An arginine on one of the target's helices lies where both helices of a 67-residue minibinder meet it, at the edge of a largely hydrophobic site. The target is a putative heme NO-binding protein from Alcanivoracaceae.

Target sequence: MHGVILAHLRHFVTDRYGQSVWDDVNHRAGLTDCLHVPIQLYPDSHLEDLVAALQSVTGLHRDDLLEEFGAWVIPPLINMYRAMIPREWDAVAFLLNVEERIHQRVIRLKNPEATPPRIDVRELEPRVLQVEYRSHRDLSLLALGCVHGVAAFYGEKVEILESEQVDGGVRRFVVRLEPAA

Starting binder: SSSSSWFSRALFSFFFGFAYALLEIRIERLRERRARGEGDDEDDEELERLEAMLAELEEEFEEFLSQ

A model of the two together, with the target as the first chain:
């Protein structure tokens, strides 16, 4: 687990729920003596324990927390790379082009046994996207949160037209993206 | 547990996937400008820097997914 992810989770909890909630979450996770340095790797259990503790403190479902985190983390992440983003893009163009590049890199992985999670995005008609998330666990709400985050970066809103579980551990959303104004 | 592992991989791929995609897009656009004869010395300096960053990110991505 990359420490930068754990640091962003800390900032999310502090920003949304306050420092005292973070201190309680960190204590319940057994991590009060652990400093998460962004450039270091940590056990995957650190994230799982923090999320479980956050659920216990807030009473929120794991999926709701994941969706909120995805939506929160994306705009500042995109803004860090703003100079690299084509100025003519909107949220639809961003999602299609970024997914295409990630997909092409995953195909070129040297390790044939690697099985990264898959997010597939395709345009069904203008401004209507199908988003499919493939994994053993349903992190599809994190993926949906990220779609909301991209839309928010561009001043757009997301309308969920369809949401269904598909065979083989696939979650499918059909969304429409429209200017919020 | 295996649940923790795939959850961690999903979040890692997400953060690094955006960085990878945006770097690659910027590099491609700079190369296209140069191919059209529109590039300058600043473009060449940025291209060298971004290509080095992309190579490091690709190595990290490959190593992580190969665990």
């Amino acid at each position: 687990m990359h420490g930068v992810i754990l640091a962003h989770l800390r900032h999310f909890v502090t920003d949304r729920y306050g420092q005292s909630v973070w201190d309680d979450v960190n204590h319940r996770a057994g991590l009060t003596d652990c400093l998460h340095v962004p450039i270091q790797l940590y056990p995957d259990s650190h994230l799982e324990d923090l999320v479980a503790a956050l659920q216990s403190v807030t009473g929120l479902h794991r999926d709701d927390l994941l969706e909120e985190f995805g939506a929160w983390v994306i705009p500042p992440l995109i803004n860090m790379y703003r100079a690299m983003i084509p100025r003519e893009w909107d949220a639809v163009a961003f999602l299609l082009n970024v997914e295409e590049r990630i997909h092409q890199r995953v195909i070129r992985l040297k390790n044939p046994e690697a099985t990264p999670p898959r997010i597939d995005v395709r345009e069904l008609e203008p401004r209507v996207l199908q988003v499919e998330y493939r994994s053993h666990r349903d992190l599809s709400l994190l993926a949906l949160g990220c779609v909301h985050g991209v839309a928010a970066f561009y001043g757009e809103k997301v309308e969920i037209l369809e949401s269904e579980q598909v065979d083989g551990g696939v979650r499918r959303f059909v969304v429409r993206l429209e200017p919020a104004a | 547990s295996s649940s923790s592992s795939w959850f961690s991989r999903a979040l890692f791929s997400f953060f690094f996937g955006f960085a990878y995609a945006l770097l690659e897009i910027r590099i491609e656009r700079l190369r296209e400008r140069r191919a059209r004869g529109e590039g300058d010395d600043e473009d060449d300096e940025e291209l060298e820097r971004l290509e080095a960053m992309l190579a490091e990110l690709e190595e990290e991505f490959e190593e992580f997914l190969s665990q």

That arginine is R105. The binder's first helix lays aromatic and aliphatic side chains along the site, while its second runs past the target's 109–116 loop. All structures and effects here are computed, not measured. Each candidate is compared with the working design, the best so far, and every replacement is in the binder.

Swapping in E62M is predicted to leave a far weaker binder. E62, on the second helix, forms a salt bridge with target R105 and hydrogen bonds to the backbone of K110 and N111. Methionine can offer neither the charge nor comparable hydrogen bonds, which probably explains why no reliable pose emerges.

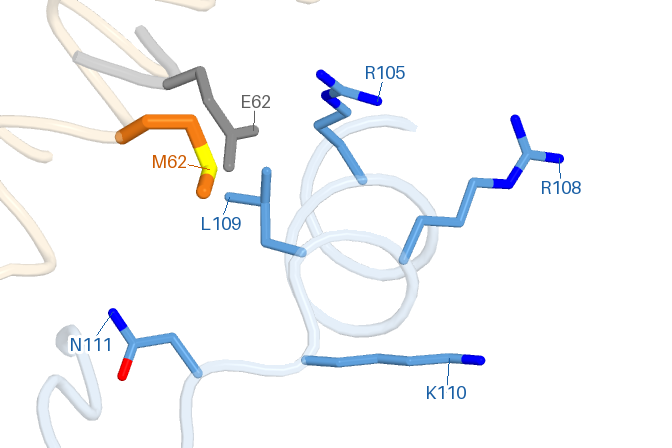
E62M near target R105, K110 and N111, with the old side chain gray, the new one orange and target residues blue. Dashes in these pictures mark polar contacts in a single prediction; a bond that most other predictions lack is treated as absent in the text.

Consider Y20H/I25T: predicted affinity falls sharply, and the binder's placement becomes uncertain. Y20 rests against target R105 and hydrogen bonds to R108, while I25 nestles against P86, W89 and R101. Both new side chains are smaller and more polar, but their effects cannot be separated.

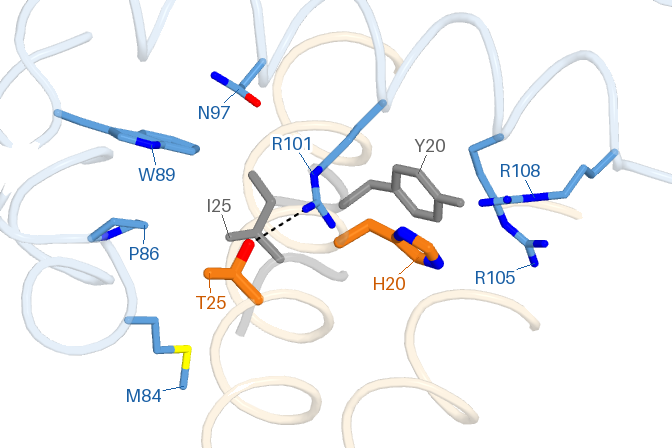
Y20H/I25T with target P86, W89, R101, R105 and R108.

The target is expected to associate less readily with F7R/E58F than with the working design. F7 sits among target L47, V51, L66 and L139, an unpromising place for a charge, and E58 makes a hydrogen bond involving the backbone with R105. With no dependable pose, either replacement could be responsible.

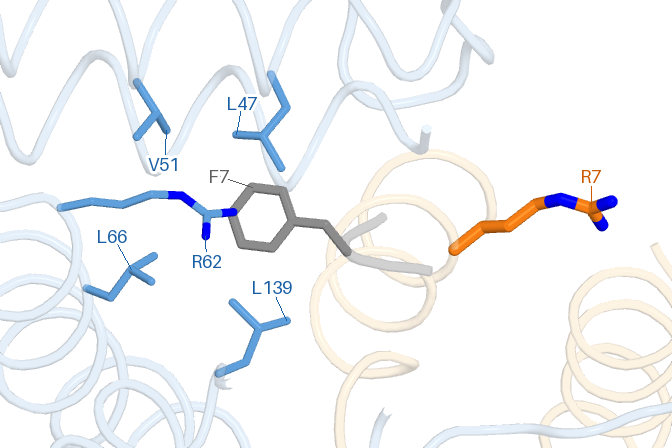
F7R, laid onto the earlier pose, with target L47, V51, L66 and L139.

Introducing A21W makes for a much weaker binder in the prediction. A21 presses its methyl group against target V98 and R101. The model finds no convincing arrangement with tryptophan, which suggests there is too little room for an indole.

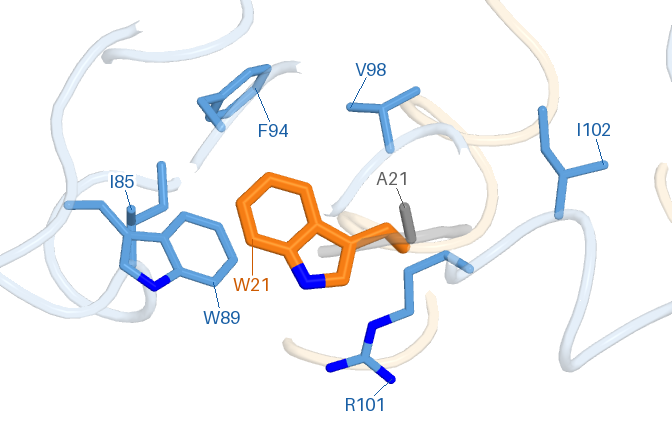
A21W with target F94, V98, R101 and I102.

With L11E, computed affinity is greatly lowered. L11 lies against target I5, L47 and L142. Glutamate would have to give up its water to enter these hydrophobic surroundings, a likely reason the complex is no longer well defined.

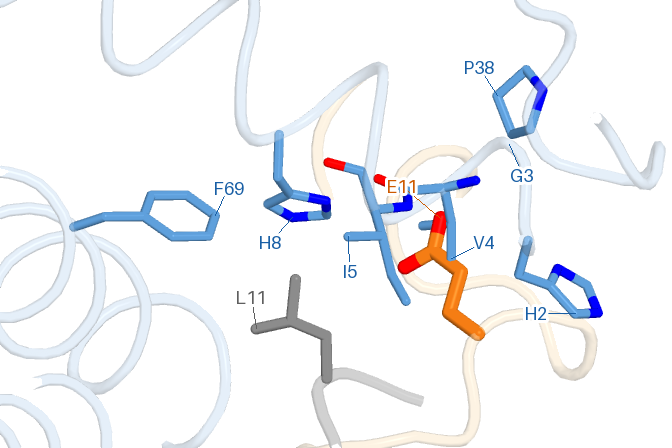
L11E, laid onto the earlier pose, with target I5, H8 and F69.

The S13G/R29E variant is predicted to bind about as readily as the working design, which stays unchanged. S13 only grazes target P117, whereas R29 leans on P86 and pairs with E88. Neither new residue keeps a consistent contact, and binder W6 and F15 lose touch with target H136 and I5. The salt bridge therefore looks dispensable, at least in this combination.

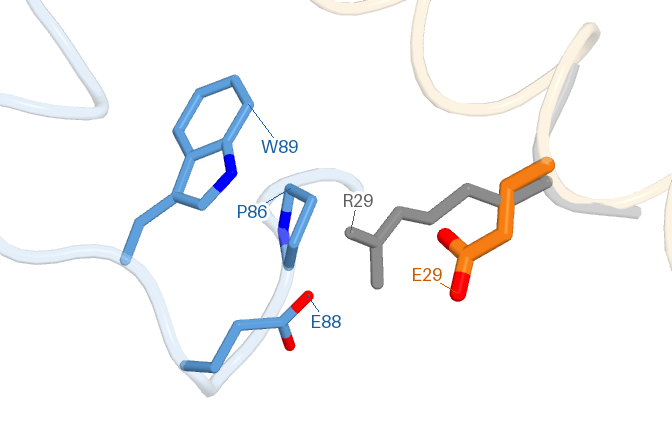
R29E with target P86, E88 and W89.

Swapping in L23V gives a stronger predicted binder, and it becomes the working design. Valine keeps the leucine's contact with target M84, and L50 on the binder's second helix now reaches M84 too. The shorter side chain may let that methionine settle between the helices.

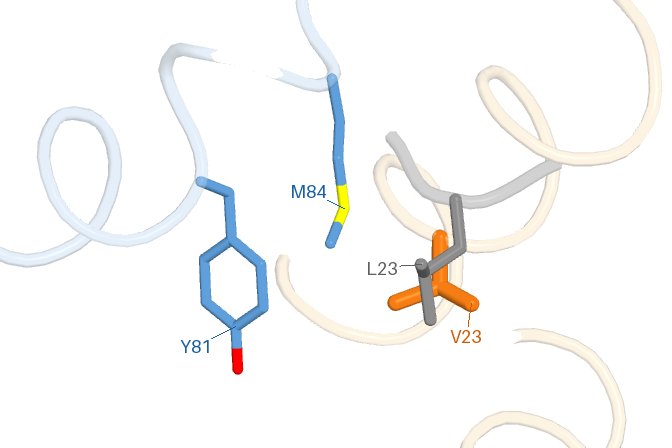
L23V with target Y81 and M84.

Consider R26F, which lowers modelled affinity steeply. R26 also lies against target M84, but phenylalanine yields no trustworthy pose. Perhaps this spot suits a flexible chain with a solvated tip better than a rigid ring, though the contacts do not settle it.

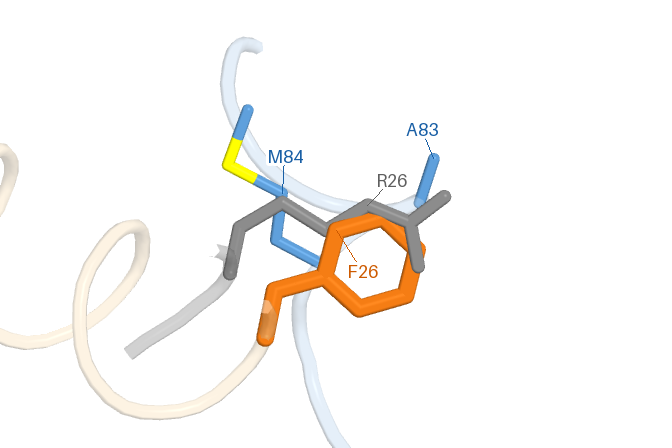
R26F with target A83 and M84.

The R29F variant is expected to associate less readily than the working design. The contacts with target P86 and E88 disappear and the binder shifts. Binder S8 and S13 gain target D44 and P116, but F18 loses V98, L50 loses M84 and E62 loses L109. Since S13G/R29E gave up the same salt bridge without evident cost, the ring and the accompanying shift are likelier causes.

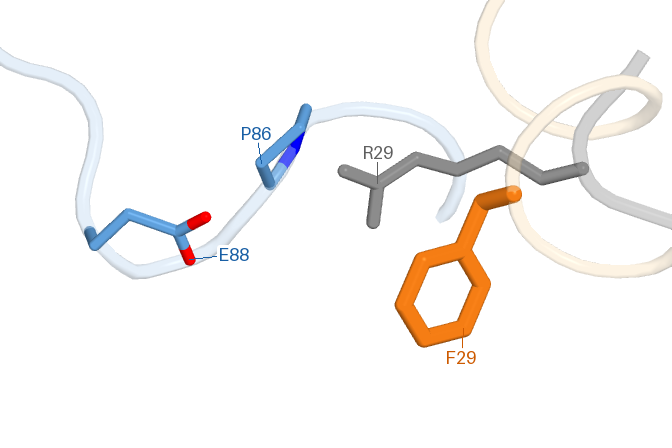
R29F with target P86 and E88.

Putting in S4H leaves an about equally good binder by prediction, and it is not kept. Near the start of the first helix, serine touches target E48, whereas histidine only brushes M1 and D44. Binder W6, S8 and S13 pick up target P117, D44 and P116, while F18 loses L77, with no clear net effect.

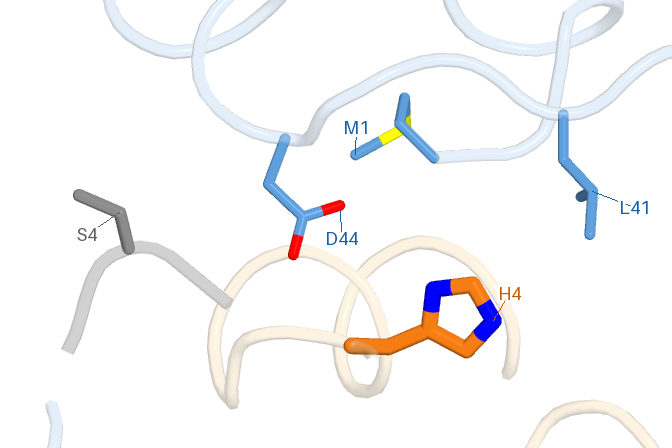
S4H with target M1, L41 and D44, the old binder laid onto the new pose.

For E62Y, predicted affinity is far lower, and no credible pose remains. Tyrosine can hydrogen bond, but it is bulky and cannot reproduce the salt bridge with target R105. Together with E62M, this points to a need for a carboxylate beside R105 and the K110 backbone.

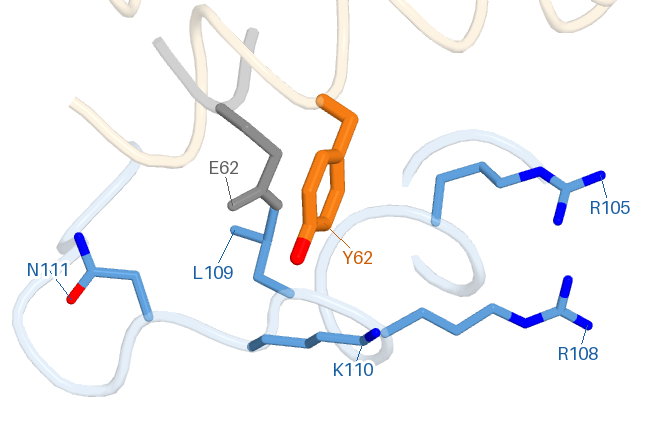
E62Y with target R105, L109, K110 and N111.

The target is computed to take up F18I more readily, so this replacement joins L23V in the working design. F18 reaches into a pocket formed by target I74, L77, F94, V98 and V150, whereas isoleucine touches only L77. The contacts do not explain the gain, although the ring may have been a tight fit.

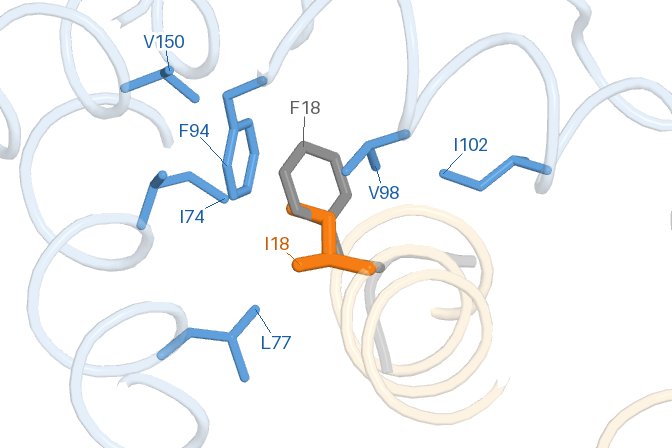
F18I with target I74, L77, F94, V98 and V150.

Swapping in F7L/L65F produces a far stronger predicted binder, and both replacements are carried forward. L7 retains target L47 and L66 and adds L139. At the end of the second helix, L65 touched only target L109, but F65 spreads over L109, A114 and P116 and makes a backbone hydrogen bond with N111. Binder W6 also regains target H136. The fit seems to improve at both positions, so neither can take the credit alone.

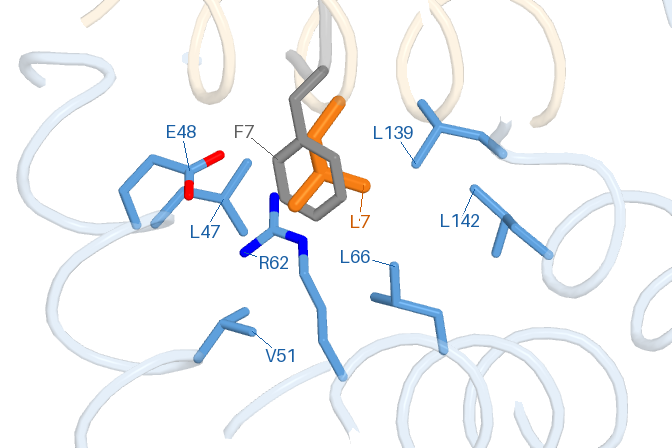
F7L with target L47, L66 and L139.

Consider L11M: expected affinity is essentially unchanged, and leucine stays. Methionine keeps target I5, F69 and L142 but loses L47, while binder L7 and I18 register contacts with target E48 and L77. Set beside L11E, this suggests that hydrophobic character matters more here than exact shape.

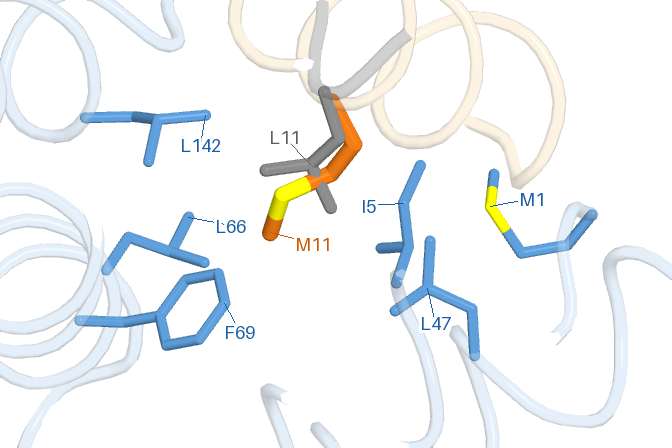
L11M with target I5, L47, F69 and L142.

The E62D variant associates about as readily as the working design in the model, and is not adopted. Aspartate preserves the salt bridge with target R105 and the hydrogen bond to the K110 backbone. It gives up L109, which binder F61 now touches, and binder E58 trades its backbone hydrogen bond with R105 for a salt bridge. The acidic group appears to be what methionine and tyrosine lacked.

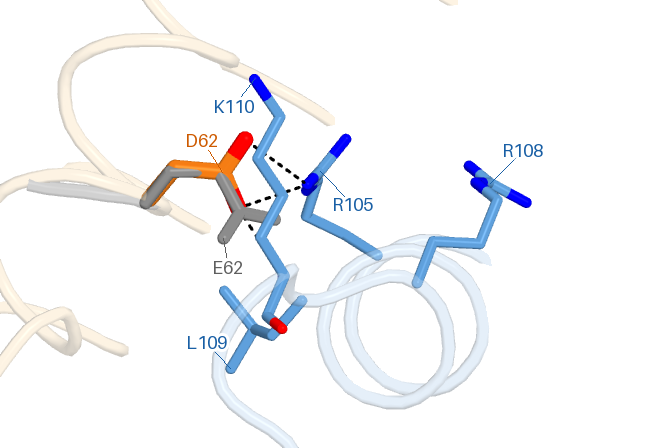
E62D with target R105, L109 and K110.

Introducing F14Y leaves predicted binding about as strong, so phenylalanine is retained. The ring stays against target I119, A143 and C146 but loses L142, and binder E58 again pairs with target R105. The pocket seems to accept the hydroxyl without rewarding it.

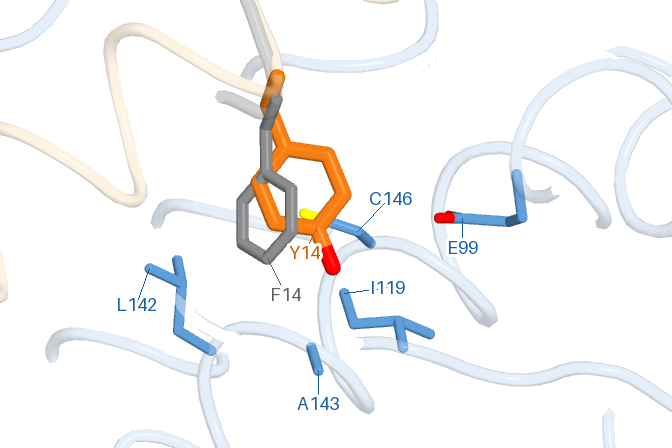
F14Y with target I119, L142, A143 and C146.

The best design overall is F7L/F18I/L23V/L65F. It is predicted to bind far more strongly than the starting binder, with a confidently modelled interface.

Final binder: SSSSSWLSRALFSFFFGIAYALVEIRIERLRERRARGEGDDEDDEELERLEAMLAELEEEFEEFFSQ

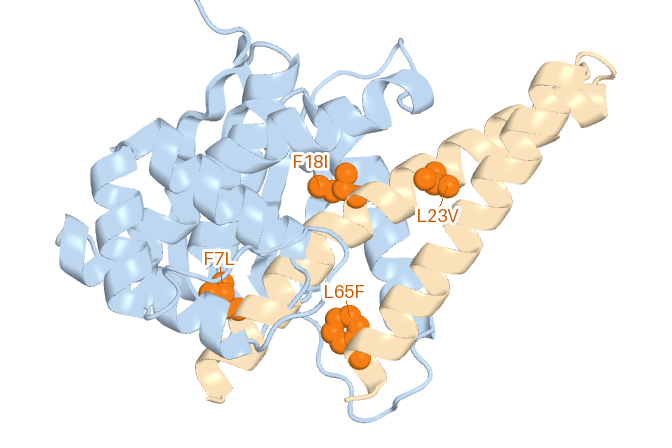
The final complex, with the target pale blue, the binder pale orange and side chains that differ from the start as orange spheres.

The predictions favor a hydrophobic face on the first helix, without excess bulk. That means leucine or methionine at binder position 11, phenylalanine or tyrosine at 14, isoleucine over phenylalanine at 18, alanine at 21, and valine over leucine at 23, beside target M84. Leucine at 7 and phenylalanine at 65 are favored as a pair, the latter covering the target's loop at L109, A114 and P116. Binder F12, F15, F16 and L22 complete the hydrophobic contact, and E24 and E28 pair with target R101, though none of these is varied.

Around target R105, the predictions favor an acidic residue at binder position 62, either glutamate or aspartate. Y20 and I25 are best kept until tested separately, while position 4 appears more forgiving. The changes to avoid are a charge at 11 and possibly at 7, an uncharged side chain at 62, and large rings at 21, 26 or 29.